Binder variants against a bacterial PIN domain-containing protein

The target is a PIN domain-containing protein from Bacteria.

Target sequence: MKALVDTNIIIDALTGREPFREAAEEIFMLAANQIEDLYITASSAIDIYYLIRKHLHDSEQAKNAISKLFELFYILDVTSEDCRQALLLDIKDYEDAVISCCASCNQMDYIVTRNIKDYNESKIKAVLPDEFIKFVSGEE

Starting binder sequence: MTKDEERVLGRLIFAVTLIAALRNGMGFDDFVENMTEEGYEKVMKYAYKGLELYKYFVKHKKENQ

Predicted complex (target, then binder):
Amino acid sequence: MKALVDTNIIIDALTGREPFREAAEEIFMLAANQIEDLYITASSAIDIYYLIRKHLHDSEQAKNAISKLFELFYILDVTSEDCRQALLLDIKDYEDAVISCCASCNQMDYIVTRNIKDYNESKIKAVLPDEFIKFVSGEE
Amino acid sequence: MTKDEERVLGRLIFAVTLIAALRNGMGFDDFVENMTEEGYEKVMKYAYKGLELYKYFVKHKKENQ
């Protein structure tokens, strides 16, 4: 099973942001234990890099941190076609529309996000992180 | 511990260390070099909790394979 993890989930884990922290940490555990294939987009990786760089005030340490993140998550290419097709979707946030196109093009089974309604028009089903963890654990 | 469990534990320690480093305002390598015994124990405790989760998932995933 292939799941694309929204940028905000990664940020929640790295910053410890409540009430989202615990579920986001469990997503990191799933990436580490390799039970399922977990992905982020290249555009998400850029956003995460700049957040880390701003937090650490050091570009070399931020590059080092992002390289470690790449050991845990697979990175999906974001193409010009993803960007163009995103303009045709009825998804309010353009970045979310691009993520949705990228997920569809790469045949993701799910998008893991804490804001399911942001992906209402997505072809790929959006799930909450705690719901995704329940699916993987065999709880129905 | 099995070889898969050892590999997964190593990856879990790596993931928990990354999170801990950034939450402490440090780069990964700097955090590892300056890790206190207390910090190491916290990382390991969390990593072993993740390993128990892994064992649970492997058991349930095999029931569906």

All structures and binding effects here are computed predictions that would need testing by experiment.

The first variant swaps Arg23 to Gln in binder helix 1. Arg23 hydrogen-bonds to the backbone of target Ala13, lies against Thr15, Gly16 and Arg21, and forms a salt bridge with Glu25. The predicted effect on binding is favorable, and this variant becomes the template, the design on which further swaps are made. Gln23 keeps the target Ala13 and Gly16 contacts, hydrogen-bonds to Glu25 and adds a backbone-to-backbone bond with Leu14. It likely helps by preserving hydrogen bonds while removing a positive charge beside target Arg21.

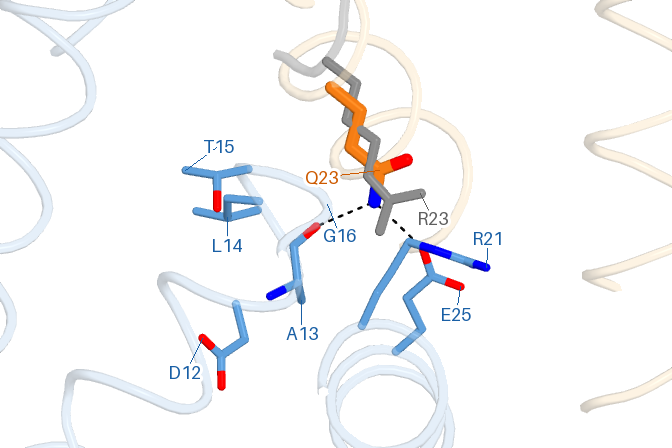
Arg23 to Gln, with the old side chain gray, the new one orange, and target residues including Ala13, Arg21 and Glu25 blue. In every panel, a dashed line is a polar contact in that particular model; some don't hold up in repeat predictions, and the text doesn't count them.

Gln23 to Ser shortens the side chain that now reaches target Ala13, Gly16 and Glu25. Carrying Ser, the binder is predicted to bind more weakly than the template, so Gln stays. Only the backbone bond to target Leu14 survives, suggesting that this position needs reach as well as neutrality.

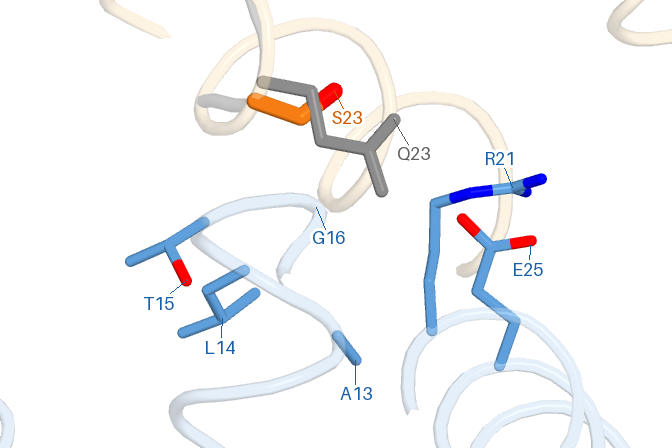
Gln23 to Ser, with target Ala13, Leu14, Gly16 and Glu25.

Ile19 to Tyr changes a helix 1 residue resting against target Glu25 and Phe28. The swap leaves predicted affinity about as it is, and Ile stays. Tyr touches the same two residues, while binder Tyr46 loses its contacts with target Glu25. The extra bulk appears to bring no net benefit.

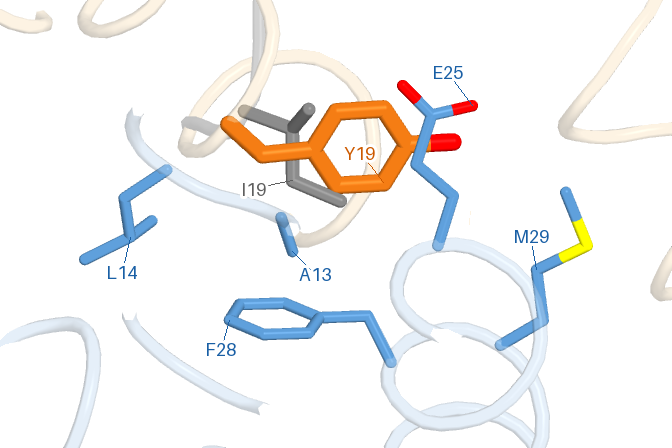
Ile19 to Tyr, with target Glu25, Phe28 and Met29.

Leu12 to Asn replaces a helix 1 side chain that sits against target Met29 and Ala32. As far as predicted binding goes, the swap is beneficial, and it enters the template. Asn12 trades those contacts for a hydrogen bond to target Asn33. Binder Lys49 gains salt bridges to target Glu22 and Glu26 and contact with Met29, while binder Tyr46 lets go of target Glu25. The gain may reflect both the local polar match and this rearrangement.

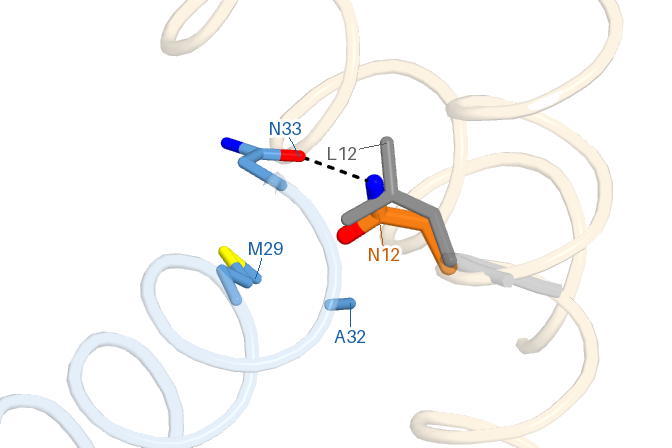
Leu12 to Asn, with target Met29, Ala32 and Asn33.

Phe57 to Ile alters helix 3, where the template's ring touches only target Ile35. The calculations indicate that the swap favors complex formation, and it is carried forward. Ile57 contacts target Ile35, Val136 and Ser137, so a compact branched side chain seems to fit this largely nonpolar patch better than a ring.

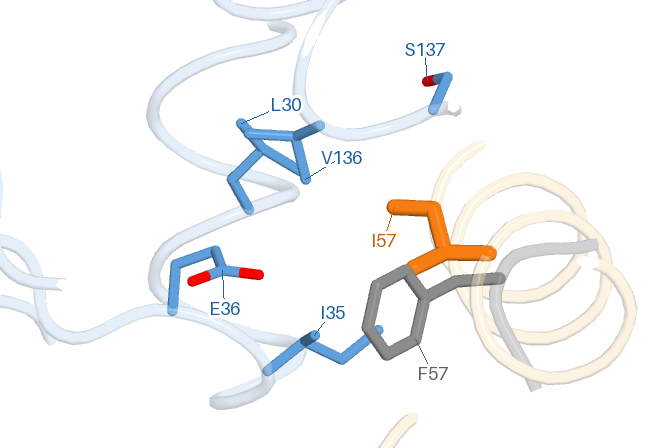
Phe57 to Ile, with target Ile35, Val136 and Ser137.

Tyr54 to Thr replaces a helix 3 ring lying across target Asn33 and Ile35. The computed call on binding is strongly unfavorable, and Tyr stays. Thr reaches only target Ile35. Binder Arg7 and Arg11 also lose their contacts with target Gln34, and binder Arg11 its bond to target Ala31. New contacts elsewhere with target Met29 and Glu26 do not compensate. The ring probably helps seat this stretch of the target against both helices.

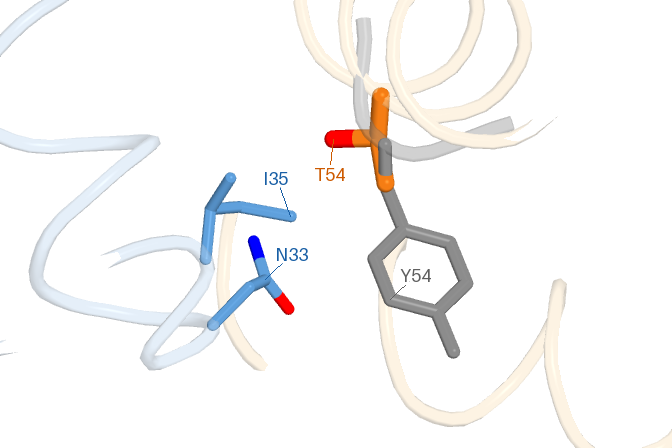
Tyr54 to Thr, with target Asn33 and Ile35.

Asn12 to Asp puts a negative charge on the helix 1 residue bonded to target Asn33. With Asp, the modelled interaction is weaker than the template's, so Asn is retained. Asp touches target Met29 instead. Binder Lys49 loses both salt bridges and binder Arg11 its bond to target Ala31, although binder His60 gains one to the backbone of target Gly138. An acid may be poorly suited to a target face already rich in glutamates.

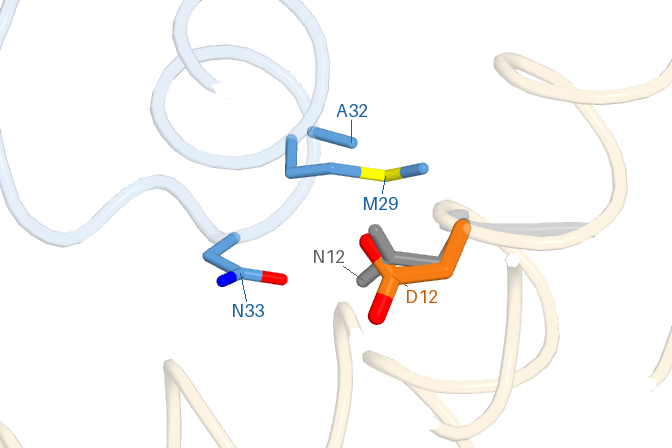
Asn12 to Asp, with target Met29, Ala32 and Asn33.

Arg11 to Ile changes a helix 1 residue that hydrogen-bonds to the backbone of target Ala31, Ala32 and Glu71 and leans on Ala32 and Gln34. The swap weakens predicted affinity and is dropped. Ile keeps only nonpolar contact with target Ala32. The likely cost is the loss of arginine's long reach and multiple hydrogen-bond donors, which suit exposed backbone carbonyls.

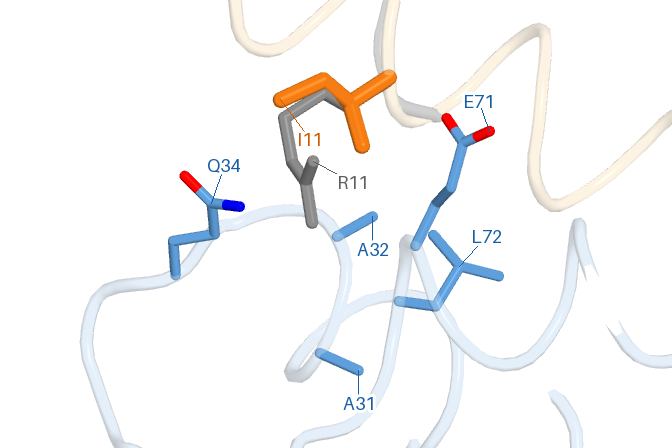
Arg11 to Ile, with target Ala31, Ala32, Gln34 and Glu71.

Lys49 to Ala trims the helix 3 side chain that pairs with target Glu22 and Glu26 and lies against Met29. For predicted binding, the swap is detrimental, and Lys stays. Ala makes no steady contact, and binder Gly50 and Leu53 lose touch with target Asn33 and Leu30, respectively. Binder Asn12 and Val16 pick up target Met29, but apparently cannot replace lysine's combination of charge and packing.

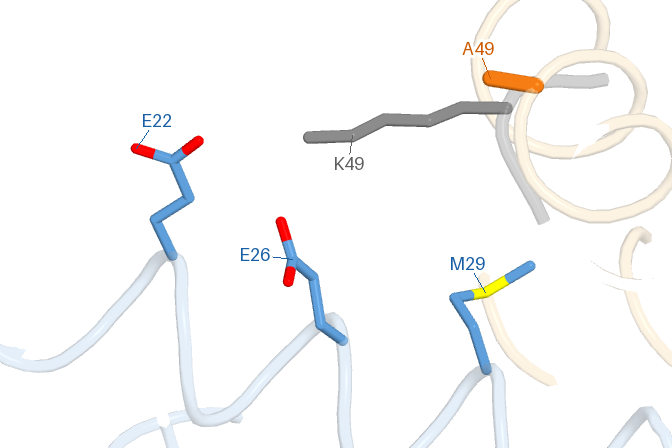
Lys49 to Ala, with target Glu22, Glu26 and Met29.

Met26 to Leu falls in the binder loop after helix 1, where Met only grazes target Leu56 and Gln61. The calculations indicate that the swap is roughly neutral toward complex formation, and the template is unchanged. Leu brushes the same pair just as lightly, so neither side chain seems to contribute much.

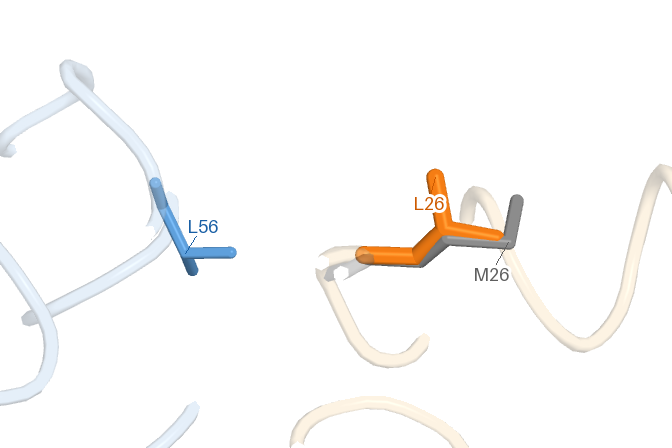
Met26 to Leu, with target Leu56.

Lys61 to Arg changes a helix 3 residue that touches target Ile35 and forms a salt bridge with Glu36. The call on predicted binding is neutral, and Lys stays. Arg keeps the salt bridge and exchanges the target Ile35 contact for a hydrogen bond to the backbone of Val136. The shared positive charge may be what counts.

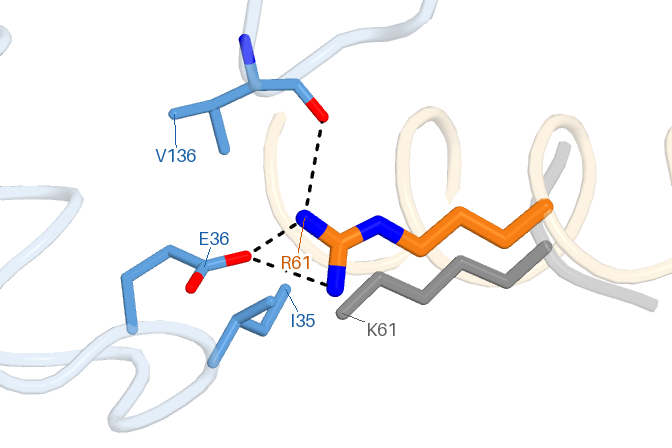
Lys61 to Arg, with target Ile35, Glu36 and Val136.

Leu22 to Lys alters a helix 1 residue nestled among target Leu14, Ile52, Leu56 and Ala65, with its backbone bonded to His55. Carrying Lys, the binder is expected to interact more weakly than the template, so Leu stays. Lys touches target Leu14, Ile52 and His55 and hydrogen-bonds to the histidine, but loses Leu56 and Ala65. Binder Ile19 gains contact with target Ala13. Placing a charge in this hydrophobic pocket probably costs more than the new contacts return.

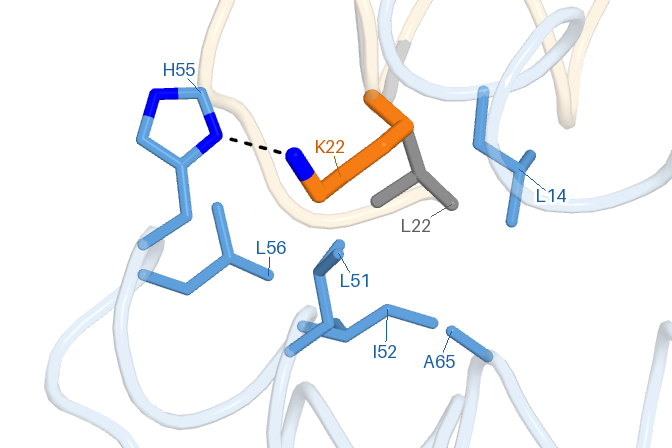
Leu22 to Lys, with target Leu14, Ile52, His55, Leu56 and Ala65.

Asp29 to Trp enlarges a helix 2 residue that skims target Asn64 and Lys68. Predicted affinity is left essentially as is, and the swap is not adopted. Trp settles against target Lys68, but added contact at this seemingly peripheral position appears to be worth little.

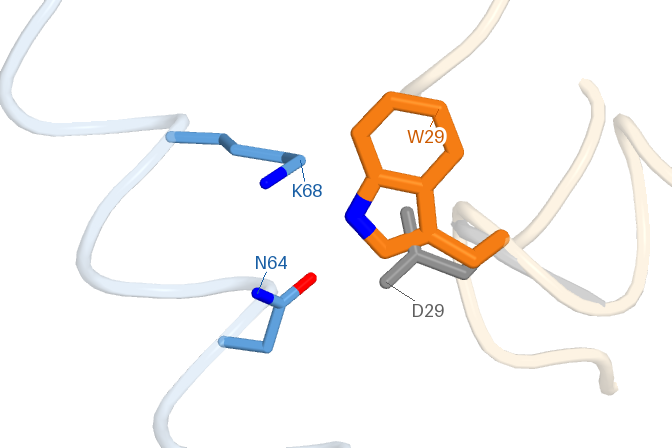
Asp29 to Trp, with target Asn64 and Lys68.

Asn12 to Thr replaces the helix 1 amide bonded to target Asn33 with a small hydroxyl-bearing side chain. As far as modelled binding goes, the swap is neutral, and Asn stays. Thr only brushes target Met29 and Ala32. Binder Lys49 loses target Glu26 and Met29, and binder Gly50 loses target Asn33, while binder Tyr46 regains target Glu25. The hydrogen bond from position 12 is thus dispensable, and the preference may be for a small, uncharged polar residue.

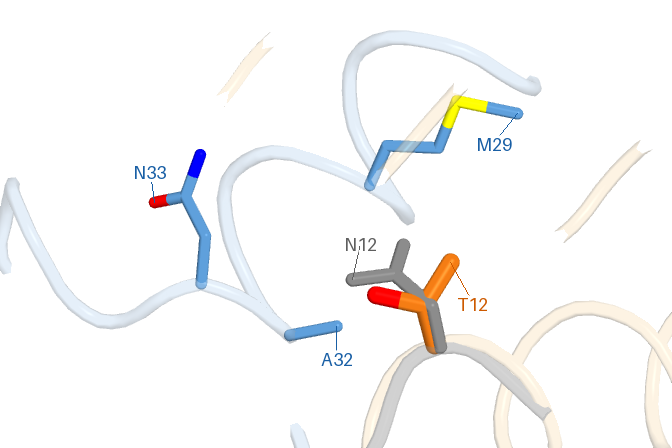
Asn12 to Thr, with target Met29, Ala32 and Asn33.

Phe14 to Leu changes a helix 1 ring set against target Lys68, Glu71 and Leu72. The calculations show little effect on complex formation, and Phe stays. Leu keeps all three contacts, suggesting that a ring is not required. Binder Leu18 gains target Leu69, while binder Leu53 loses target Leu30 and binder Lys49 loses both salt bridges. Those bridges alone therefore may not explain the value of Lys49.

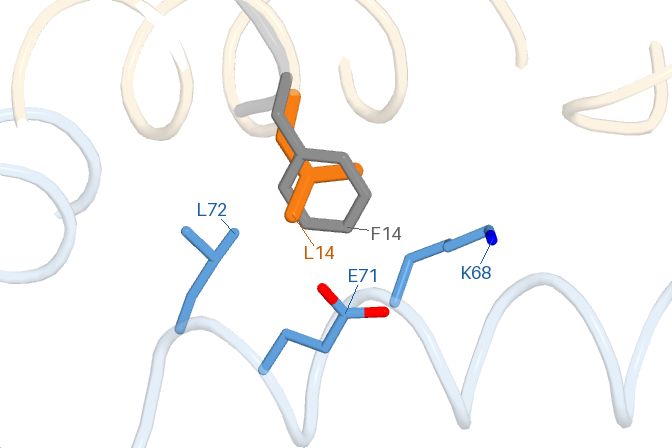
Phe14 to Leu, with target Lys68, Glu71 and Leu72.

Tyr56 to Lys replaces a helix 3 ring that rests on target Ser137. The computed call on binding is favorable, and the swap joins the template. Lys56 forms a salt bridge with target Glu139, while binder Leu53 and His60 gain contact with target Ile133 and Ser137, respectively. A positive charge likely suits the acidic end of the target chain and helps helix 3 settle beside it.

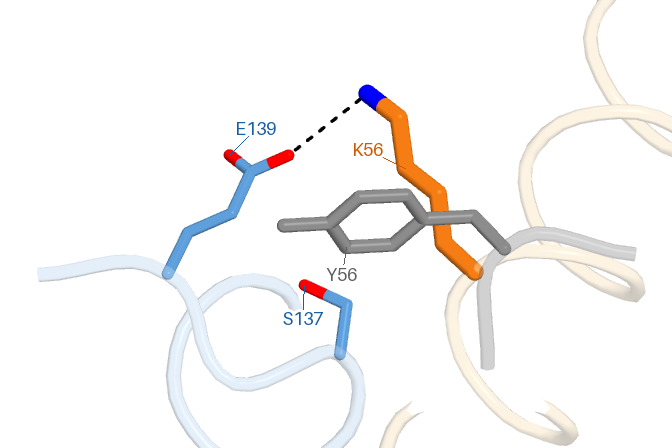
Tyr56 to Lys, with target Ser137 and Glu139.

Tyr46 to Phe removes the hydroxyl from a helix 3 ring lying on target Met29. With Phe, the predicted interaction about matches the template's, and Tyr stays. Phe keeps the same contact. The hydroxyl has no target partner in this template, which probably explains why it is not missed.

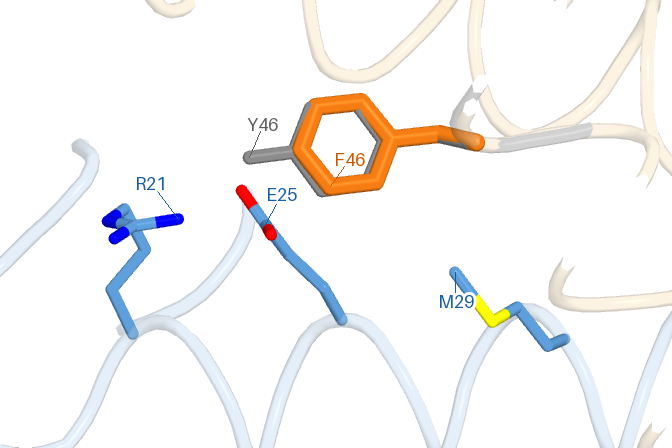
Tyr46 to Phe, with target Arg21, Glu25 and Met29.

The best design overall carries Leu12 to Asn, Arg23 to Gln, Tyr56 to Lys and Phe57 to Ile. It is predicted to bind far better than the starting binder, and its interface is modelled with confidence.

Final binder sequence: MTKDEERVLGRNIFAVTLIAALQNGMGFDDFVENMTEEGYEKVMKYAYKGLELYKKIVKHKKENQ

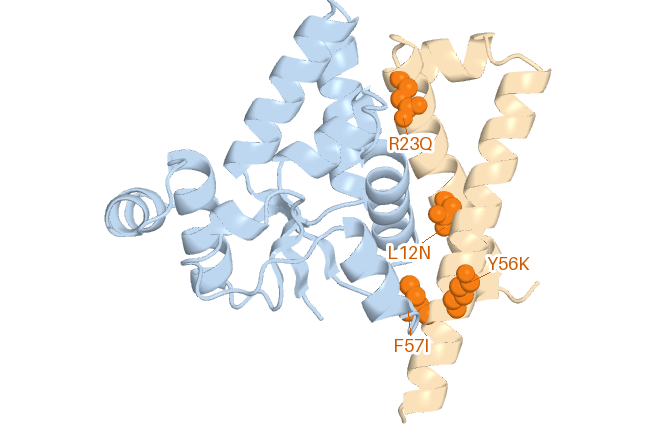
The final complex, with the target pale blue, the binder pale orange and side chains that differ from the start as orange spheres.

The predictions favor an interface carried mainly by binder helices 1 and 3. On helix 1, they favor a hydrophobic Leu22 in the pocket formed by target Leu14, Ile52, Leu56 and Ala65, and a long hydrogen-bond donor, Arg11, reaching the target backbone. Binder position 23 does best with Gln, which is uncharged beside target Arg21 yet long enough to reach Ala13 and Glu25. Binder position 12 prefers a small, uncharged polar side chain, with Asn and Thr about equal.

On helix 3, the predictions favor Lys49 facing target Glu22, Glu26 and Met29, a large Tyr54 over target Asn33 and Ile35, Lys56 near target Glu139, and a branched Ile57 against target Ile35 and Val136. Binder position 61 accepts either Lys or Arg opposite target Glu36. Binder positions 14, 19, 26, 29 and 46 each tolerate the one alternative tried, without gain.

The changes to avoid, by these predictions, are a positive charge at binder position 22 or 23, Leu or Asp at 12, shorter side chains that give up the reach of Arg11, Gln23 or Lys49, and above all a small residue such as Thr in place of Tyr54.